# Shaping a minibinder for a CobQ/CobB/MinD/ParA domain

The target is a bacterial CobQ/CobB/MinD/ParA nucleotide binding domain-containing protein: MRKILVTNNKGGCGKSTLATNLSAYFANEGNYTALADYDEQRSSLSWLENRPDKFSNILSINGCTDGLKFLPKNVEWLVIDAPARASSKELTYLVNHVDTILVPVMPSPIDMQASSHYISELLSKSKIKNRKTKVALIANRVKENTIIFDELDDYLENYKIPYIATLRETHNYIKSFQKGIGIHEMPPYIAWKDWEQWEPLIEWLDNC

The starting design is a 78-residue minibinder: GLLEELEKYLAKKAKKFVRQWKKWMDRVDEDDLWKDPDGNYDGLNPEKYEKLFRKMLKKVLAHEAAKFLKKAAEKAAQ

The site centres on a hydrophobic patch formed by the target's Pro187, Pro188, Tyr189, Trp192 and Trp195. Around it lie an acidic edge (Glu196, Glu199) and a mostly polar rim (Asn28, Glu29, Lys54, Phe55). The binder meets this surface with two helices and their connecting loop.

All structures and binding effects here are computed, not measured, and may be mistaken. Each step mutates the parent, the best design so far, and is compared with it.

## Salt bridges at the rim

The first step combines D32Q and D38L in the binder's loop. Asp32 forms a salt bridge with target Lys54, while Asp38 has no lasting contact. Predicted binding is unchanged, so the parent stays. Neither new residue engages the target, which suggests the bridge is dispensable.

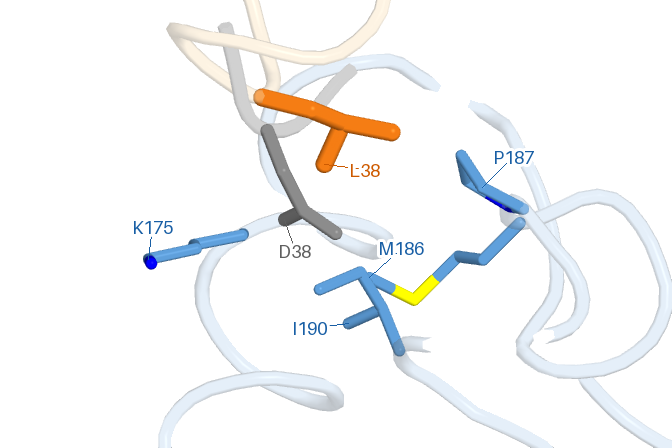
D38L, with the old side chain in gray, the new one in orange, and target Lys175, Met186, Pro187 and Ile190 in blue. The close-ups each come from a single predicted structure, whose polar contacts are dashed; only those that persist from model to model count as bonds in the text.

R19L replaces a helix 1 arginine that pairs with target Glu29. The mutation is predicted to be neutral and is set aside. Leucine finds no partner, and binder Gln20 loses its hydrogen bond to Glu29. Competition from water may make these polar contacts worth little.

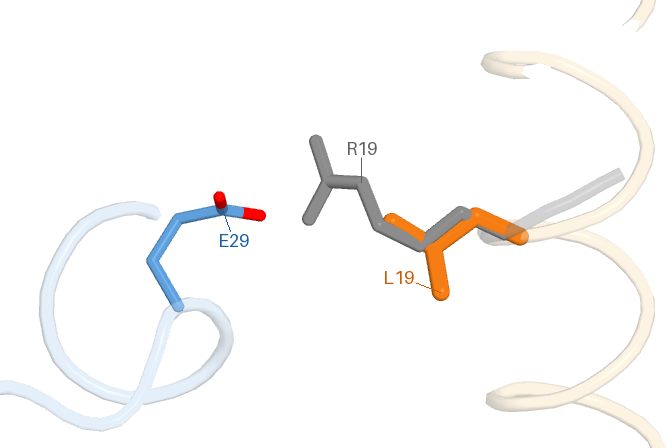
R19L beside target Glu29.

## In and around the hydrophobic patch

W24V and V60D come together. On helix 1, Trp24 rests against target Pro187, Pro188 and Tyr189; on helix 2, Val60 meets target Trp192. The pair is predicted to weaken binding and is dropped. No reliable bound structure emerges. Lost aromatic surface or a charge beside Trp192 could be responsible.

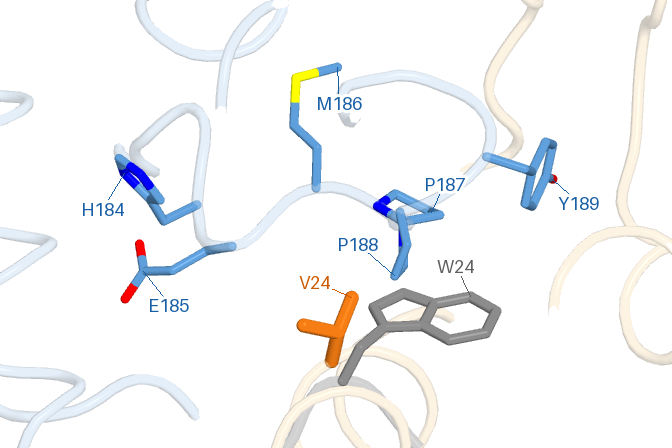
W24V with the target stretch from His184 to Tyr189.

W24F changes the same tryptophan, alongside K59E, whose helix 2 lysine lies against target Trp192. Predicted binding is improved, and this becomes the parent. Phe24 keeps the proline and tyrosine contacts, while Glu59 only grazes Trp192. A smaller ring apparently suffices, though neither mutation can be credited alone.

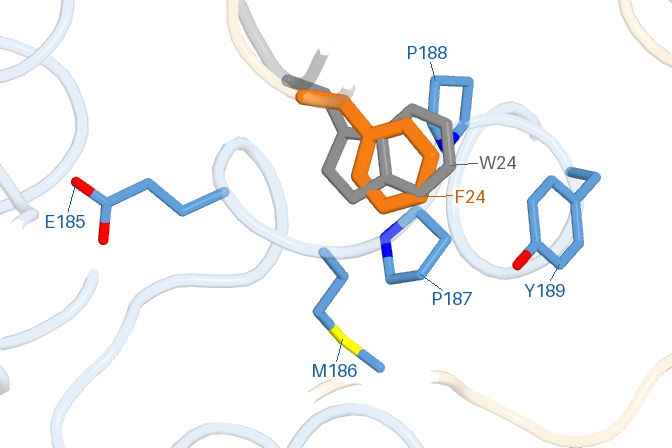
W24F with target Pro187, Pro188 and Tyr189.

V28L alters a loop valine with no persistent target contact. It is predicted to stabilize the complex and is carried forward. Leucine has no such contact either, so the interface does not explain the gain.

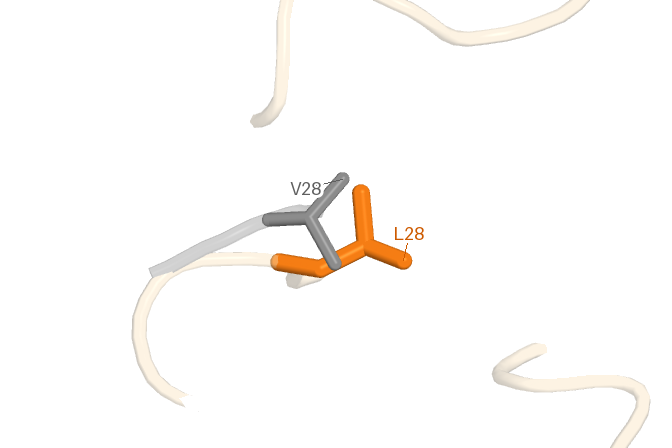
V28L, with no target residue near enough to draw.

## The target's glutamates

R19H returns to the arginine paired with target Glu29. Predicted binding holds level, and the parent keeps arginine. Histidine hydrogen-bonds to Glu29, while binder Lys23 loses its bridge there and binder Lys16 gains one to target Glu203. As with leucine, position 19 seems tolerant.

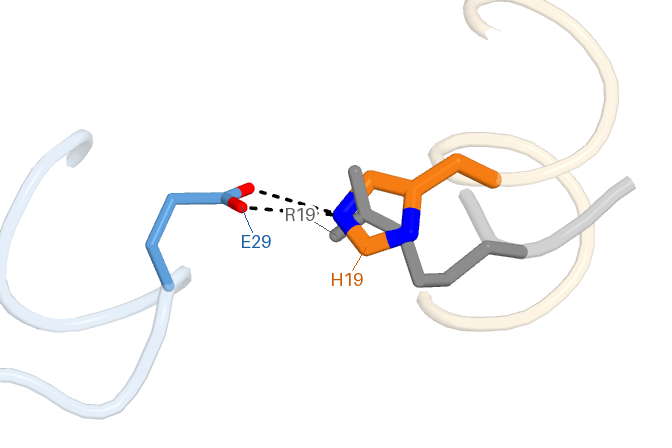
R19H beside target Glu29.

On helix 2, E64Q removes a negative charge close to target Glu196 and Glu199. The predicted effect is neutral, so it is not kept. Gln64 hydrogen-bonds to Glu196, but binder Lys67 loses its salt bridge to that residue, perhaps offsetting the relief from repulsion.

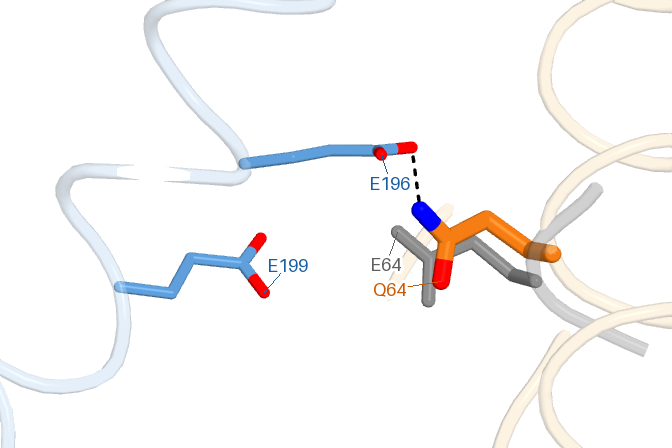
E64Q with target Glu196 and Glu199.

## The rim around target Phe55

Next come R27Q and L33F. Arg27, on helix 1, hydrogen-bonds to target Asn28, makes a backbone hydrogen bond with Lys54 and leans on Phe55. Leu33, in the loop, brushes target Lys179. This variant is predicted to bind far more weakly and is discarded. It cannot be placed on the target with confidence, leaving the cause unresolved.

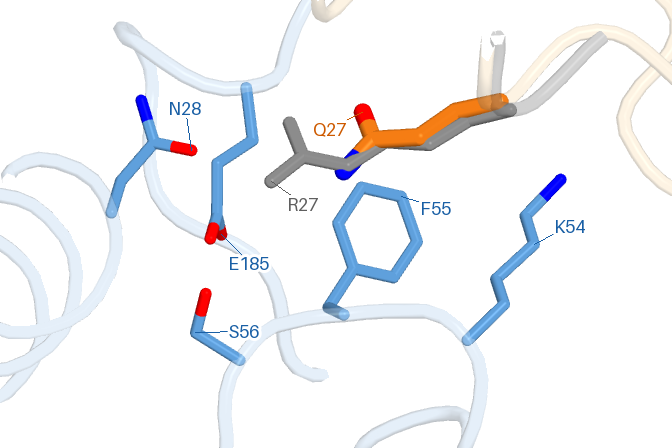
R27Q with target Asn28, Lys54 and Phe55.

R27K changes that arginine alone, preserving its charge. Predicted binding is reduced, and arginine stays. Lysine retains the contacts with target Lys54 and Phe55 but not the bond to Asn28. Arginine's longer reach and branched hydrogen-bonding tip probably offer something that charge alone cannot.

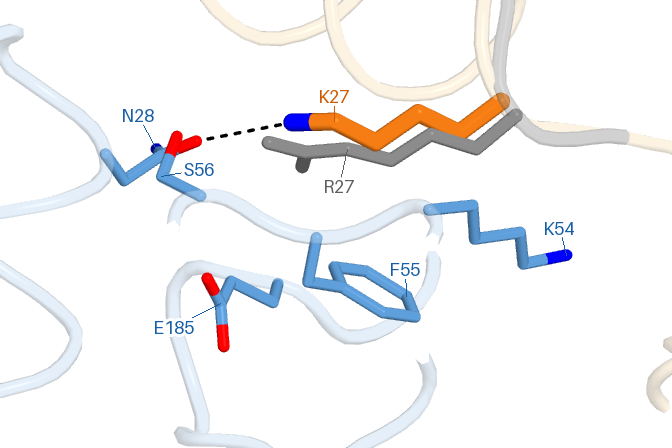
R27K with target Asn28, Lys54 and Phe55.

Another step pairs R27M with K13Y, which replaces a helix 1 lysine bridged to target Glu199. Together they are predicted to destabilize the complex greatly, and neither is kept. Tyr13 merely lies against Glu199, and Met27 touches target Lys54 and Phe55 without hydrogen bonds. Binder Lys67 also loses its bridge to Glu196. This fits a need for arginine's polar contacts, although K13Y may share the blame.

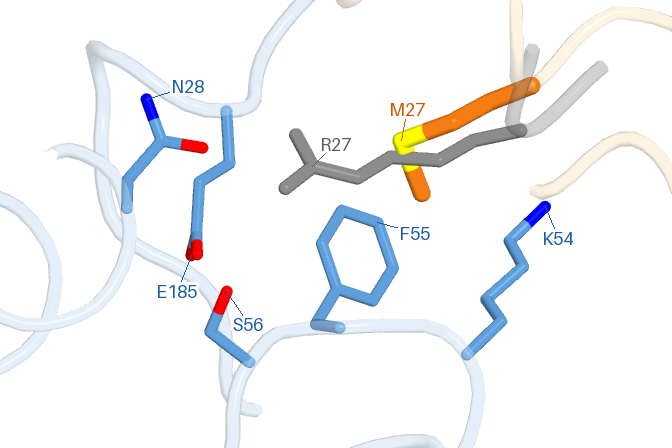
R27M with target Asn28, Lys54 and Phe55.

## Around target Tyr189 and Trp195

M56S shortens a helix 2 methionine that contacts target Tyr189 and Trp192. The mutation is predicted to strengthen binding and joins the parent. Serine touches only Tyr189. The contacts offer no clear reason for the benefit, but bulk seems unnecessary here.

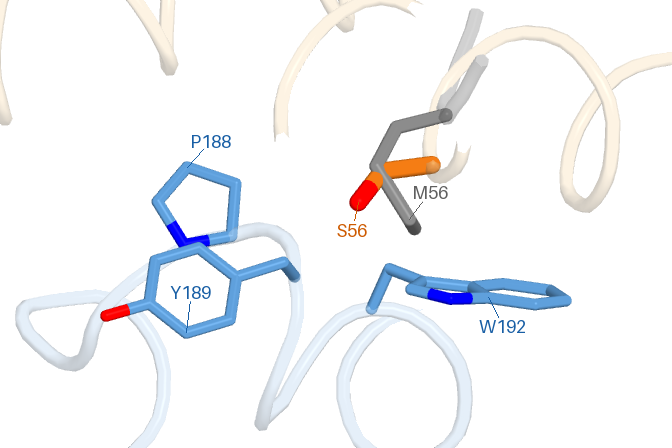
M56S with target Pro188, Tyr189 and Trp192.

Q20L and F24G both fall on helix 1, where Gln20 sits against target Trp195 and Phe24 covers Pro187, Pro188 and Tyr189. The combination is predicted to be strongly deleterious and is rejected. Leu20 still meets Trp195, but Gly24 only skims target Met186 and Pro188, and binder Phe17, Ser56 and His63 lose packing contacts. Removing the ring is the likelier cause, especially as glycine also tends to loosen helices, but its effect is not isolated.

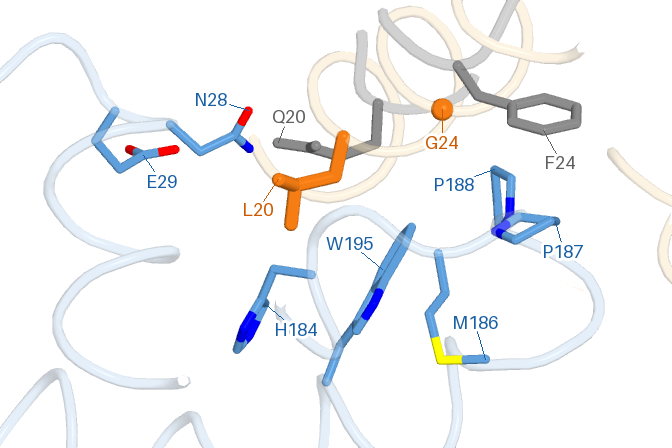
Q20L and F24G with target Met186, Pro187, Pro188 and Trp195.

Q20H changes the same glutamine, together with Y49W on helix 2, where the tyrosine lightly touches target Tyr189. The result is predicted to bind more weakly, so the parent stands. His20 stays against Trp195 and Trp49 settles against Tyr189, so the contacts do not explain the loss. Both variants lacking Gln20 fare worse, but each carries another mutation.

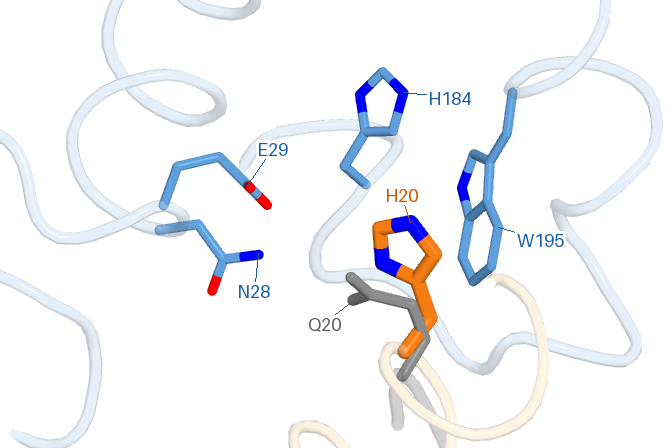
Q20H with target Asn28, Glu29, His184 and Trp195.

D42V replaces a loop aspartate that has no regular partner on the target. It is predicted to be beneficial and is carried forward. Valine makes glancing contact with target Tyr189. Exchanging a charge for a nonpolar group near that ring may help, though so light a touch is thin evidence.

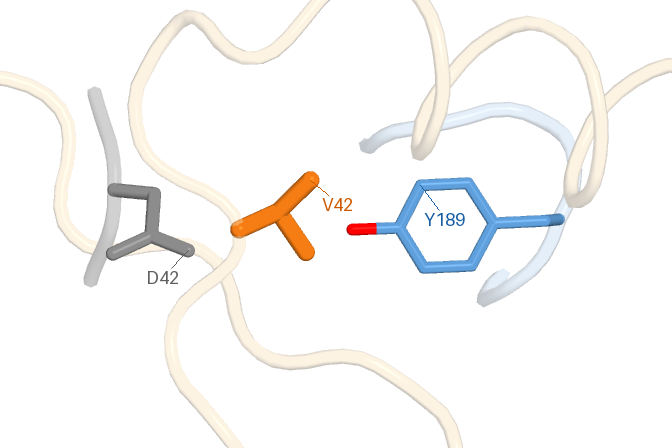
D42V near target Tyr189, with the old binder laid onto the new pose.

## Beside target Asn28

K23Y replaces a helix 1 lysine that hydrogen-bonds to the backbone of target Asn28 and pairs with Glu29. Predicted binding is about the same, and lysine remains. Tyrosine nestles against target Asn28, Phe55 and Glu185, hydrogen-bonding to the target's Ser56 and Glu185. However, binder Arg27 loses its bond to Asn28 and binder Asp32 its bridge to Lys54, so gains and losses may cancel.

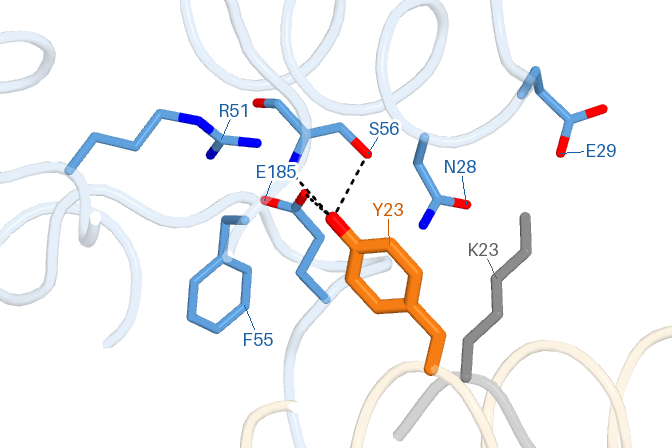
K23Y with target Asn28, Glu29, Phe55, Ser56 and Glu185.

## The whole interface

The best design carries W24F, V28L, D42V, M56S and K59E, and is predicted to bind far more tightly than the start, with a confidently modelled interface: GLLEELEKYLAKKAKKFVRQWKKFMDRLDEDDLWKDPDGNYVGLNPEKYEKLFRKSLKEVLAHEAAKFLKKAAEKAAQ

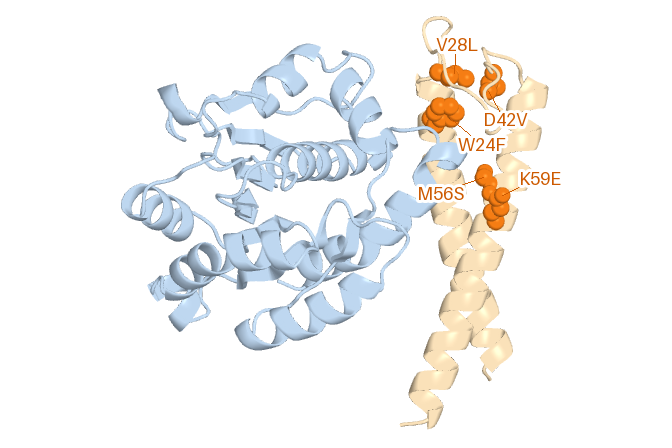
The final complex, with the target in pale blue, the binder in pale orange and the mutated side chains as orange spheres.

The predictions favor a binder that covers the target's Pro187 and Pro188 with aromatic rings, here Phe24 supported by Phe17 and Trp21. Binder Tyr49 and Leu52 meet target Tyr189, while Val60 and His63 meet Trp192. Extra bulk is not always rewarded: serine is preferred to methionine at binder position 56. In the loop, leucine at 28 and valine at 42 are favored despite little direct contact.

At the rim, the predictions favor arginine at binder position 27, spanning target Asn28, Lys54 and Phe55; even lysine falls short. The salt bridges from binder positions 19, 23 and 32 look replaceable. Stripping the ring from position 24, putting an acid at 60, or replacing Gln20 is best avoided, although those warnings rest on paired mutations.